Biochemist: A phenylalanine on a target loop sits amid side chains from a 68-residue, three-helix minibinder. The target is glutaredoxin-dependent peroxiredoxin: MPIKVGDALPDVKVFEGTPGGEVKLRDLFAGKKGVIVAVPGAFTPGCSKTHLPGYVQNFDKFKAAGADIVACLATNDPFVMSAWGEAQGATGKVRMLSDMNAEATKAFDLGMDAMGLTRAQRYSMVIQDNVVKALNLQANPGEMTCSLADPTLEQVAKL

The starting binder is: EESDAEVFARPVGYLSVAERLILVRDALASLRFELFMLRREGAPQEDIEDVQEWIREFEEVKREIEAQ

Predicted starting complex, target first:
């Protein structure tokens, strides 16, 4: 059953920087307002040219709107997510979170299974104190509309 | 404009050959999944061609790493 507005974040872990850099999502968002932008894969044209850049470019606006955390999530290896974040200018801005075991993706039930892989669908999620306040799920994961930075920023600003 | 594939040739140069191969294979898996996904959706041909170009670039970097 897919996660929905009003649900609490599940008690799952992701990774930041290295496989030893465990981050529990509930700890990350406890008492905080923030955003998860999820992509089907690091180092792909849509994610690199359009989806993630908006969050990096608007990071200061997200902070001004009260976002404590802006995070990108994909099921790629944590070293890949870190390298991609550096290539995108995200370092010190957008947190690059690896869901390499698909634990968060499966718990959200927002995954895609094909070719022996589990990938995240494309979405943005606004979270306040571990409660989902908005979920902008793309009907087609290759399309980038409702989950772009500008619509998501408007939702953050209304909280 | 520098391609994203070049990240594996430069910033990860302190990683072993084996480690760099693991990372570039992960990126290629993402690109092949993206290609599959875009074709299923009937995405614009331009988007499909972009992914195909990035696959070629990452495969070239992979071959360069393998030659080391």
């Amino acid at each position: 059953m897919p996660i929905k507005v009003g649900d609490a974040l599940p008690d799952v872990k992701v990774f930041e920087g290295t496989p030893g850099g465990e981050v529990k999502l509930r700890d990350l968002f406890a008492g905080k307002k923030g955003v998860i932008v999820a992509v089907p894969g690091a180092f792909t044209p849509g994610c690199s040219k359009t989806h993630l850049p908006g969050y990096v470019q608007n990071f200061d606006k997200f902070k001004a709107a009260g976002a404590d955390i802006v995070a990108c999530l994909a099921t790629n290896d944590p070293f890949v997510m870190s390298a991609w974040g550096e290539a995108q200018g995200a370092t010190g801005k957008v947190r690059m979170l690896s869901d390499m075991n698909a634990e968060a993706t499966k718990a959200f039930d927002l995954g895609m299974d094909a070719m022996g892989l589990t990938r995240a669908q494309r979405y943005s999620m606004v979270i306040q104190d571990n409660v989902v306040k908005a979920l902008n799920l793309q009907a087609n994961p290759g399309e980038m509309t409702c989950s772009l930075a500008d619509p998501t920023l408007e939702q953050v600003a209304k909280l | 404009e520098e391609s994203d594939a070049e990240v594996f040739a430069r910033p990860v140069g302190y990683l072993s050959v084996a480690e760099r191969l693991i990372l570039v294979r992960d990126a290629l898996a993402s690109l092949r999944f993206e290609l599959f996904m875009l074709r299923r959706e009937g995405a614009p041909q331009e988007d499909i061609e972009d992914v195909q170009e990035w696959i070629r670039e990452f495969e070239e970097v992979k071959r360069e790493i393998e030659a080391q």

Structural biologist: That is target F43, met by binder D4, F8, A27, W54 and F58. Every structure and binding outcome here is computed, not measured.

Biochemist: Is predicted binding preserved, improved, or reduced following D26S+E41D?

Structural biologist: Greatly reduced. In binder helix 2, D26 hydrogen-bonds to target N76 and the D77 backbone, while E41 reaches the target's G142 backbone. Shorter side chains may miss those partners, but the variant cannot be placed reliably, so the cause is uncertain. The start remains the incumbent.

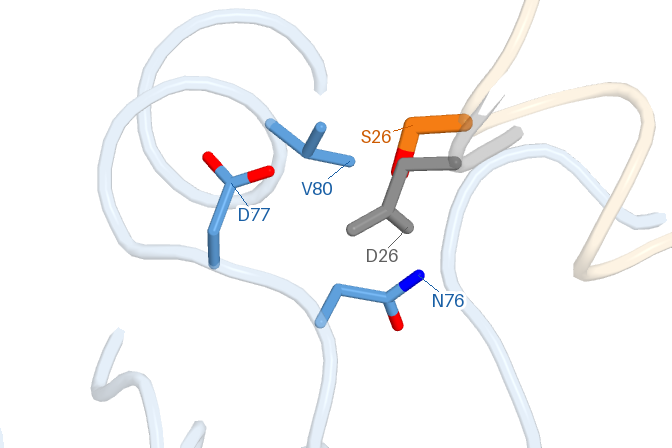
D26S beside target N76, D77 and V80, with the old side chain gray, the new one orange and target residues blue. In every panel, a dashed line is a polar contact in that particular model; the description keeps to bonds found in a majority of the models.

Biochemist: Would M37A hurt the binder's modelled grip?

Structural biologist: Yes, it would weaken it. M37, in helix 2, lies against target P40, M112 and P141, whereas alanine only grazes P141, probably leaving that nonpolar patch uncovered.

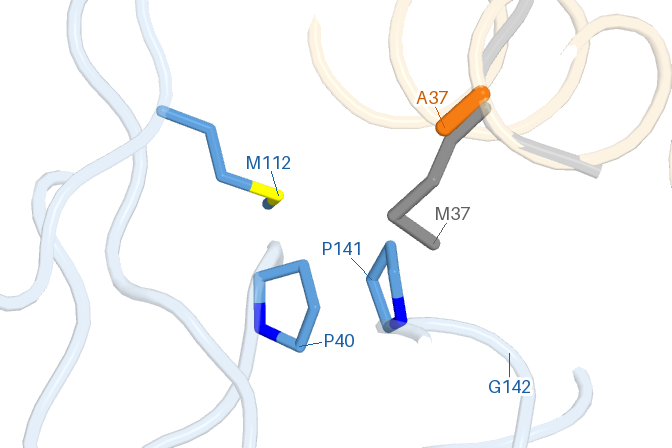
M37A with target P40, M112, P141 and G142.

Biochemist: What happens to predicted binding if we go with D4M+D50E?

Structural biologist: It improves greatly, making this the incumbent. In helix 1, M4 keeps the contact with target F43, and methionine plausibly suits a ring better than aspartate does. In helix 3, E50 still touches target P45 and forms a salt bridge with K49. Binder V7 and P11 gain target A87 and A83 respectively, though binder A27 slips off F43. Neither mutation can take sole credit.

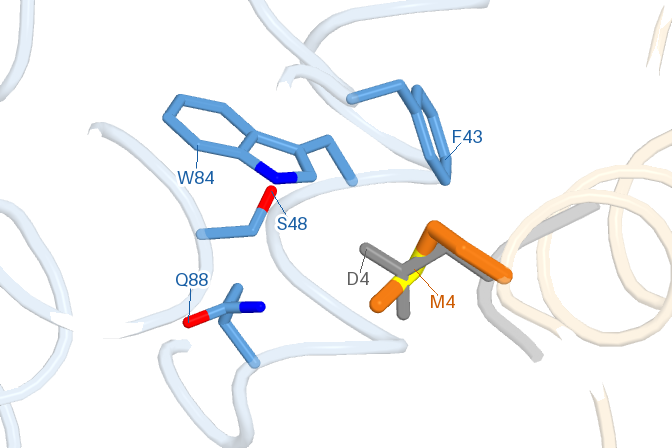
D4M with target F43, S48, W84 and Q88.

Biochemist: Is computed binding worse or better with L23F?

Structural biologist: Much worse. Binder L23, in helix 2, fits against target D77, F79 and V80. Phenylalanine keeps F79 and V80 but loses D77, and binder L15 comes away from F79. The rigid ring may be too bulky here.

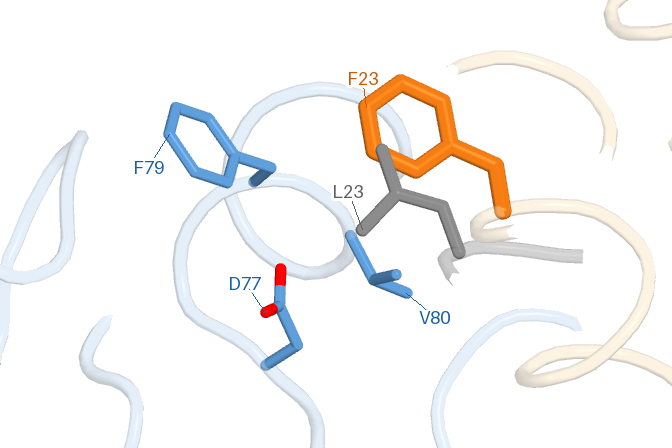
L23F with target D77, F79 and V80.

Biochemist: Tell me whether W54Y affects binding.

Structural biologist: It seems to: predicted binding weakens. W54, in helix 3, spans target F43, T44, P45 and S48. Tyrosine no longer reaches S48, suggesting that the broader indole covers this surface better. Binder E41 also ends up near the like-charged target E143.

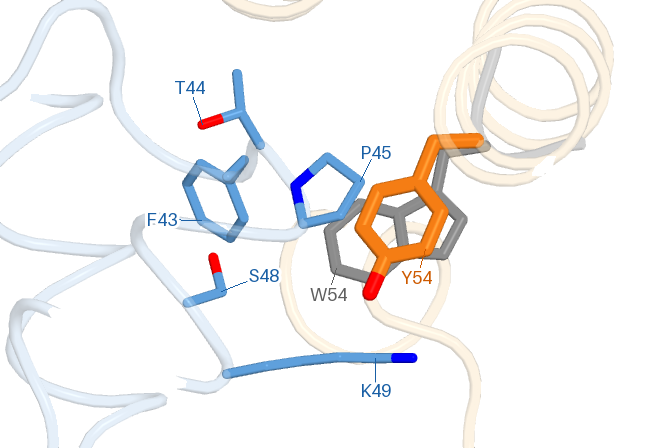
W54Y with target F43, T44, P45 and S48.

Biochemist: True or false: D26E+F33Y would cost some binding.

Structural biologist: True, a large loss is predicted. E26 gives up the aspartate's hydrogen bonds and brings its negative charge near target D77. Further along helix 2, F33 rests against target M112, A114 and R119, and tyrosine adds hydrogen bonds to the M112 and A114 backbones. Position 26 looks the likelier culprit, but this design cannot separate them.

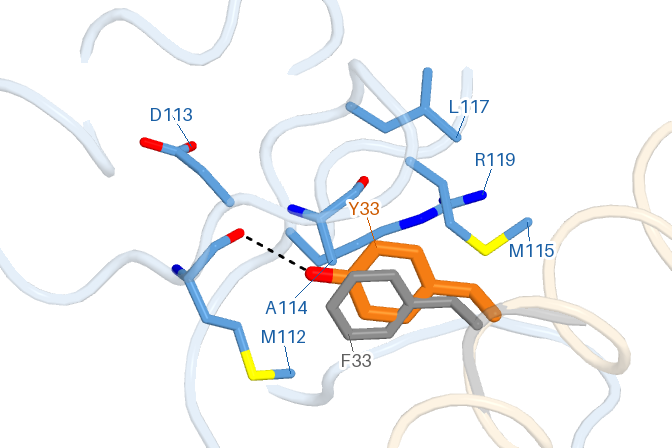
F33Y with target M112, A114, L117 and R119.

Biochemist: Is modelled binding preserved, improved, or reduced following F33Y+W54F?

Structural biologist: Sharply reduced, with no dependable bound arrangement to inspect. A smaller ring at binder position 54 might cover less of the target's F43 region, as with W54Y, but the added hydroxyl at 33 could also contribute.

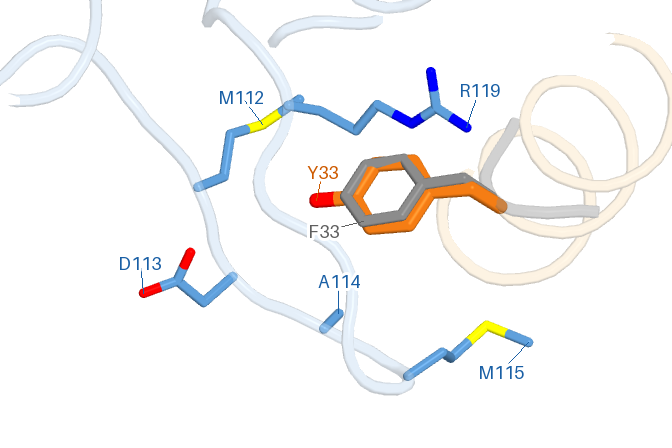
F33Y with target M112, D113, A114, M115 and R119.

Biochemist: Would the L15F+E41W variant hurt the binder's grip?

Structural biologist: Yes, it is expected to weaken binding. Position 15, in a binder loop, touches target F79 with either side chain. W41 trades the hydrogen bond to target G142 for contact with M112 and P141, while binder L23 loses target D77. The extra bulk apparently doesn't pay, though either mutation could be responsible.

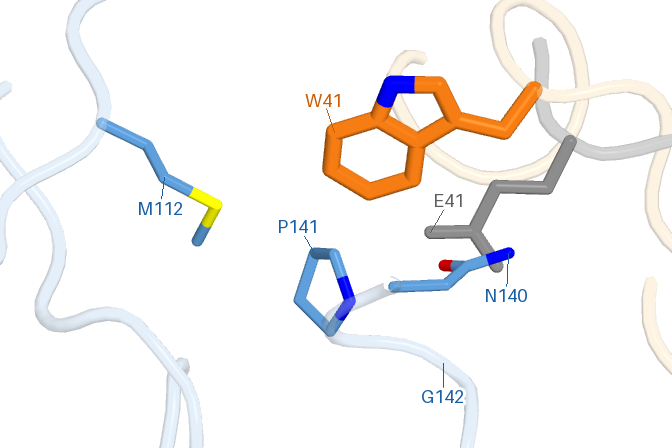
E41W with target M112, N140, P141 and G142.

Biochemist: What happens if we go with A27V+E41L?

Structural biologist: Predicted binding improves, and both mutations join the incumbent. In helix 2, A27 hardly reaches target F43, whereas valine meets both F43 and V80, plausibly filling a nonpolar gap. L41 lies against target N140 in place of the G142 hydrogen bond. Their separate contributions are unresolved.

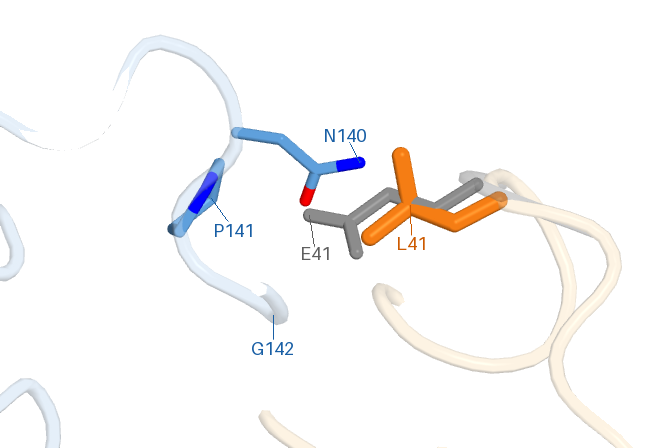
E41L with target N140, P141 and G142.

Biochemist: Is predicted binding worse or better with L23E+D26N?

Structural biologist: Far worse. E23 still touches target F79 and V80, but puts a carboxylate beside those nonpolar residues and near target D77. N26 keeps the hydrogen bond to target N76 and loses the one to the D77 backbone. Repulsion and the missing bond may both matter.

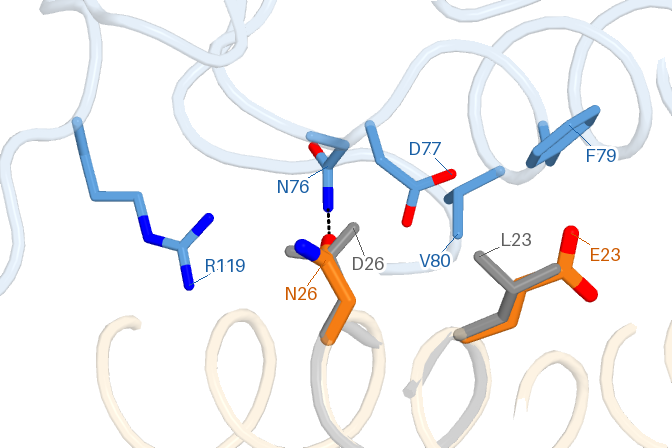
L23E+D26N with target N76, D77, F79 and V80.

Biochemist: Tell me whether E50M+F58L affects binding.

Structural biologist: It seems to: computed binding weakens severely. Both sit in helix 3. M50 stays against target P45 and K49 but cannot form the salt bridge, and L58 lacks the steady contact that phenylalanine makes with target F43. Either loss could explain the drop.

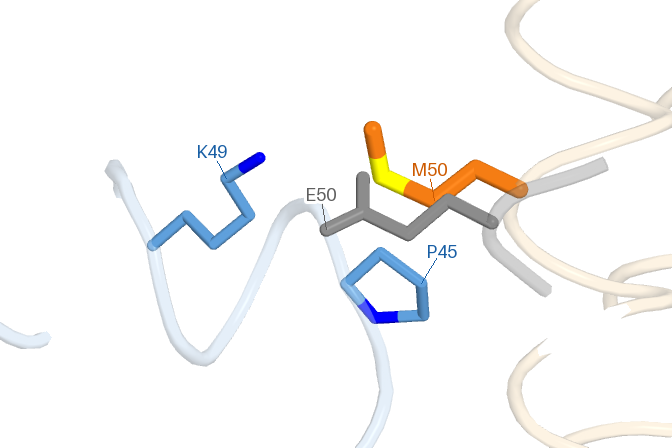
E50M with target P45 and K49.

Biochemist: True or false: F8Y+L41A would cost the binder some of its hold.

Structural biologist: True, predicted binding falls. Y8, in helix 1, meets target F43 as phenylalanine does, while A41 keeps only a trace of leucine's contact with target N140. The cost might come from that lost packing or from accommodating the tyrosine hydroxyl.

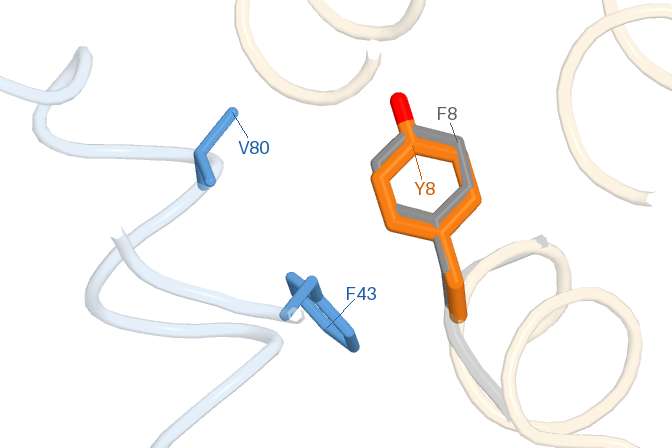
F8Y with target F43 and V80.

Biochemist: Is computed binding preserved, improved, or reduced following P11L?

Structural biologist: Improved, so this becomes the incumbent. P11, in helix 1, touches only target A83, while leucine extends along that target helix to E86 and A87. The wider contact probably helps, and removing proline may also favor the binder's own helix.

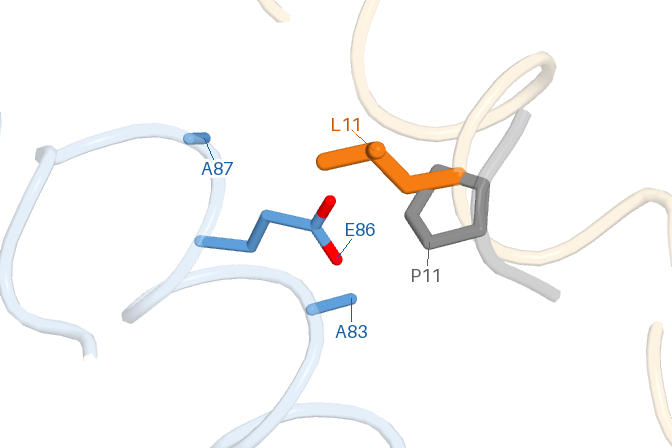
P11L with target A83, E86 and A87.

Biochemist: Would L41E+V51T hurt the binder's grip?

Structural biologist: No, binding is predicted to hold about steady, and the incumbent stays. E41 regains target P141 and the G142 hydrogen bond, while T51, in helix 3, loses most of valine's contact with target P45. The effects may cancel, or both may be small.

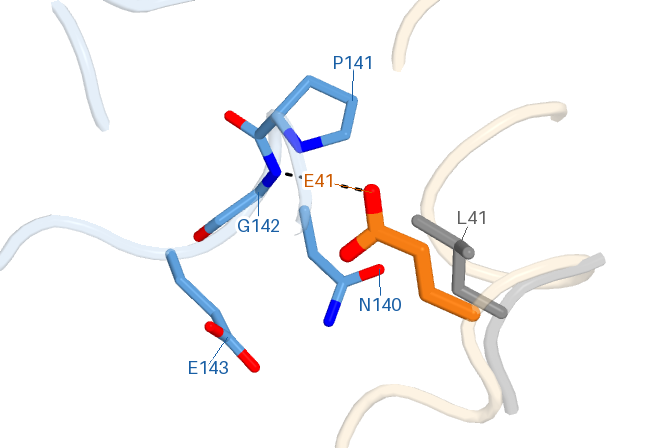
L41E with target N140, P141, G142 and E143.

Biochemist: What happens to modelled binding with E34L?

Structural biologist: Nothing really; it's roughly unchanged. E34, in helix 2, hydrogen-bonds to target T44, and leucine leans against it instead. Threonine offers both a hydroxyl and a methyl, which may explain why either partner serves. The incumbent keeps E34.

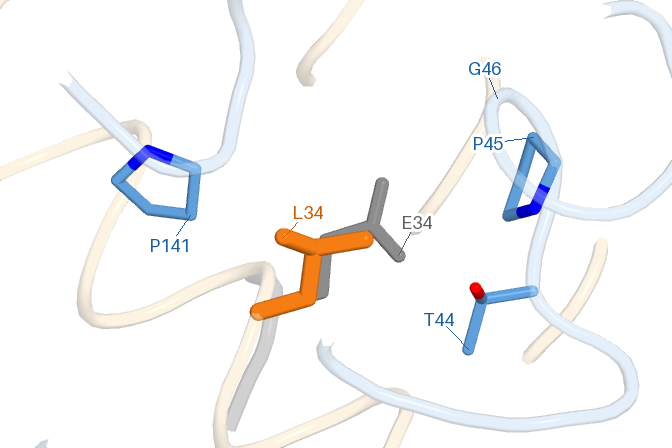
E34L with target T44, P45, G46 and P141.

Biochemist: Is predicted binding worse or better with R32M?

Structural biologist: Neither; it's about the same, and R32 stays. Either side chain at this helix 2 position only brushes target M115, so there is probably little to gain or lose.

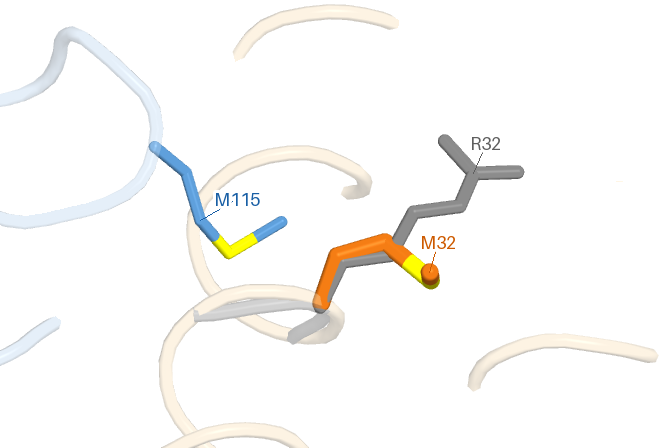
R32M with target M115.

Biochemist: Which design comes out best overall?

Structural biologist: The one carrying D4M+P11L+A27V+E41L+D50E. It is predicted to bind far better than the start, and its interface is modelled with confidence. Its sequence is: EESMAEVFARLVGYLSVAERLILVRDVLASLRFELFMLRRLGAPQEDIEEVQEWIREFEEVKREIEAQ

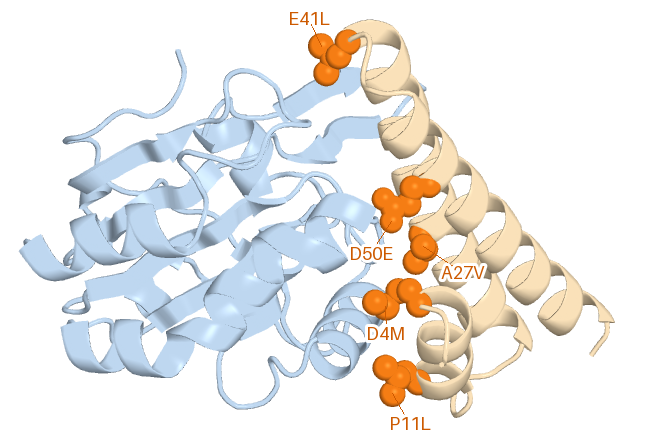
The final complex, with the target pale blue, the binder pale orange and side chains that differ from the start as orange spheres.

Biochemist: So what does this target want from a binder?

Structural biologist: The predictions favor a nonpolar cradle for target F43, built from binder M4, F8, V27, W54 and F58, with tryptophan preferred over tyrosine at 54. They also favor leucine at binder position 11, against target A83, E86 and A87, and at 23, against target F79 and V80. Methionine beats alanine at binder position 37 in the starting design, although it is not a steady contact in the final one.

Around that core, the favored design keeps binder D26 hydrogen-bonded to target N76 and the D77 backbone, binder E50 paired with target K49, and binder F33 against target M112, A114 and R119. Every design that replaces D26 or F33, or removes the charge at 50, fares much worse, though always alongside another mutation. There is more apparent freedom at binder positions 32 and 34, and perhaps between leucine and glutamate at 41.

The predictions argue against a bulky ring at binder position 23, new negative charge close to target D77, and smaller side chains in place of the aromatics around target F43.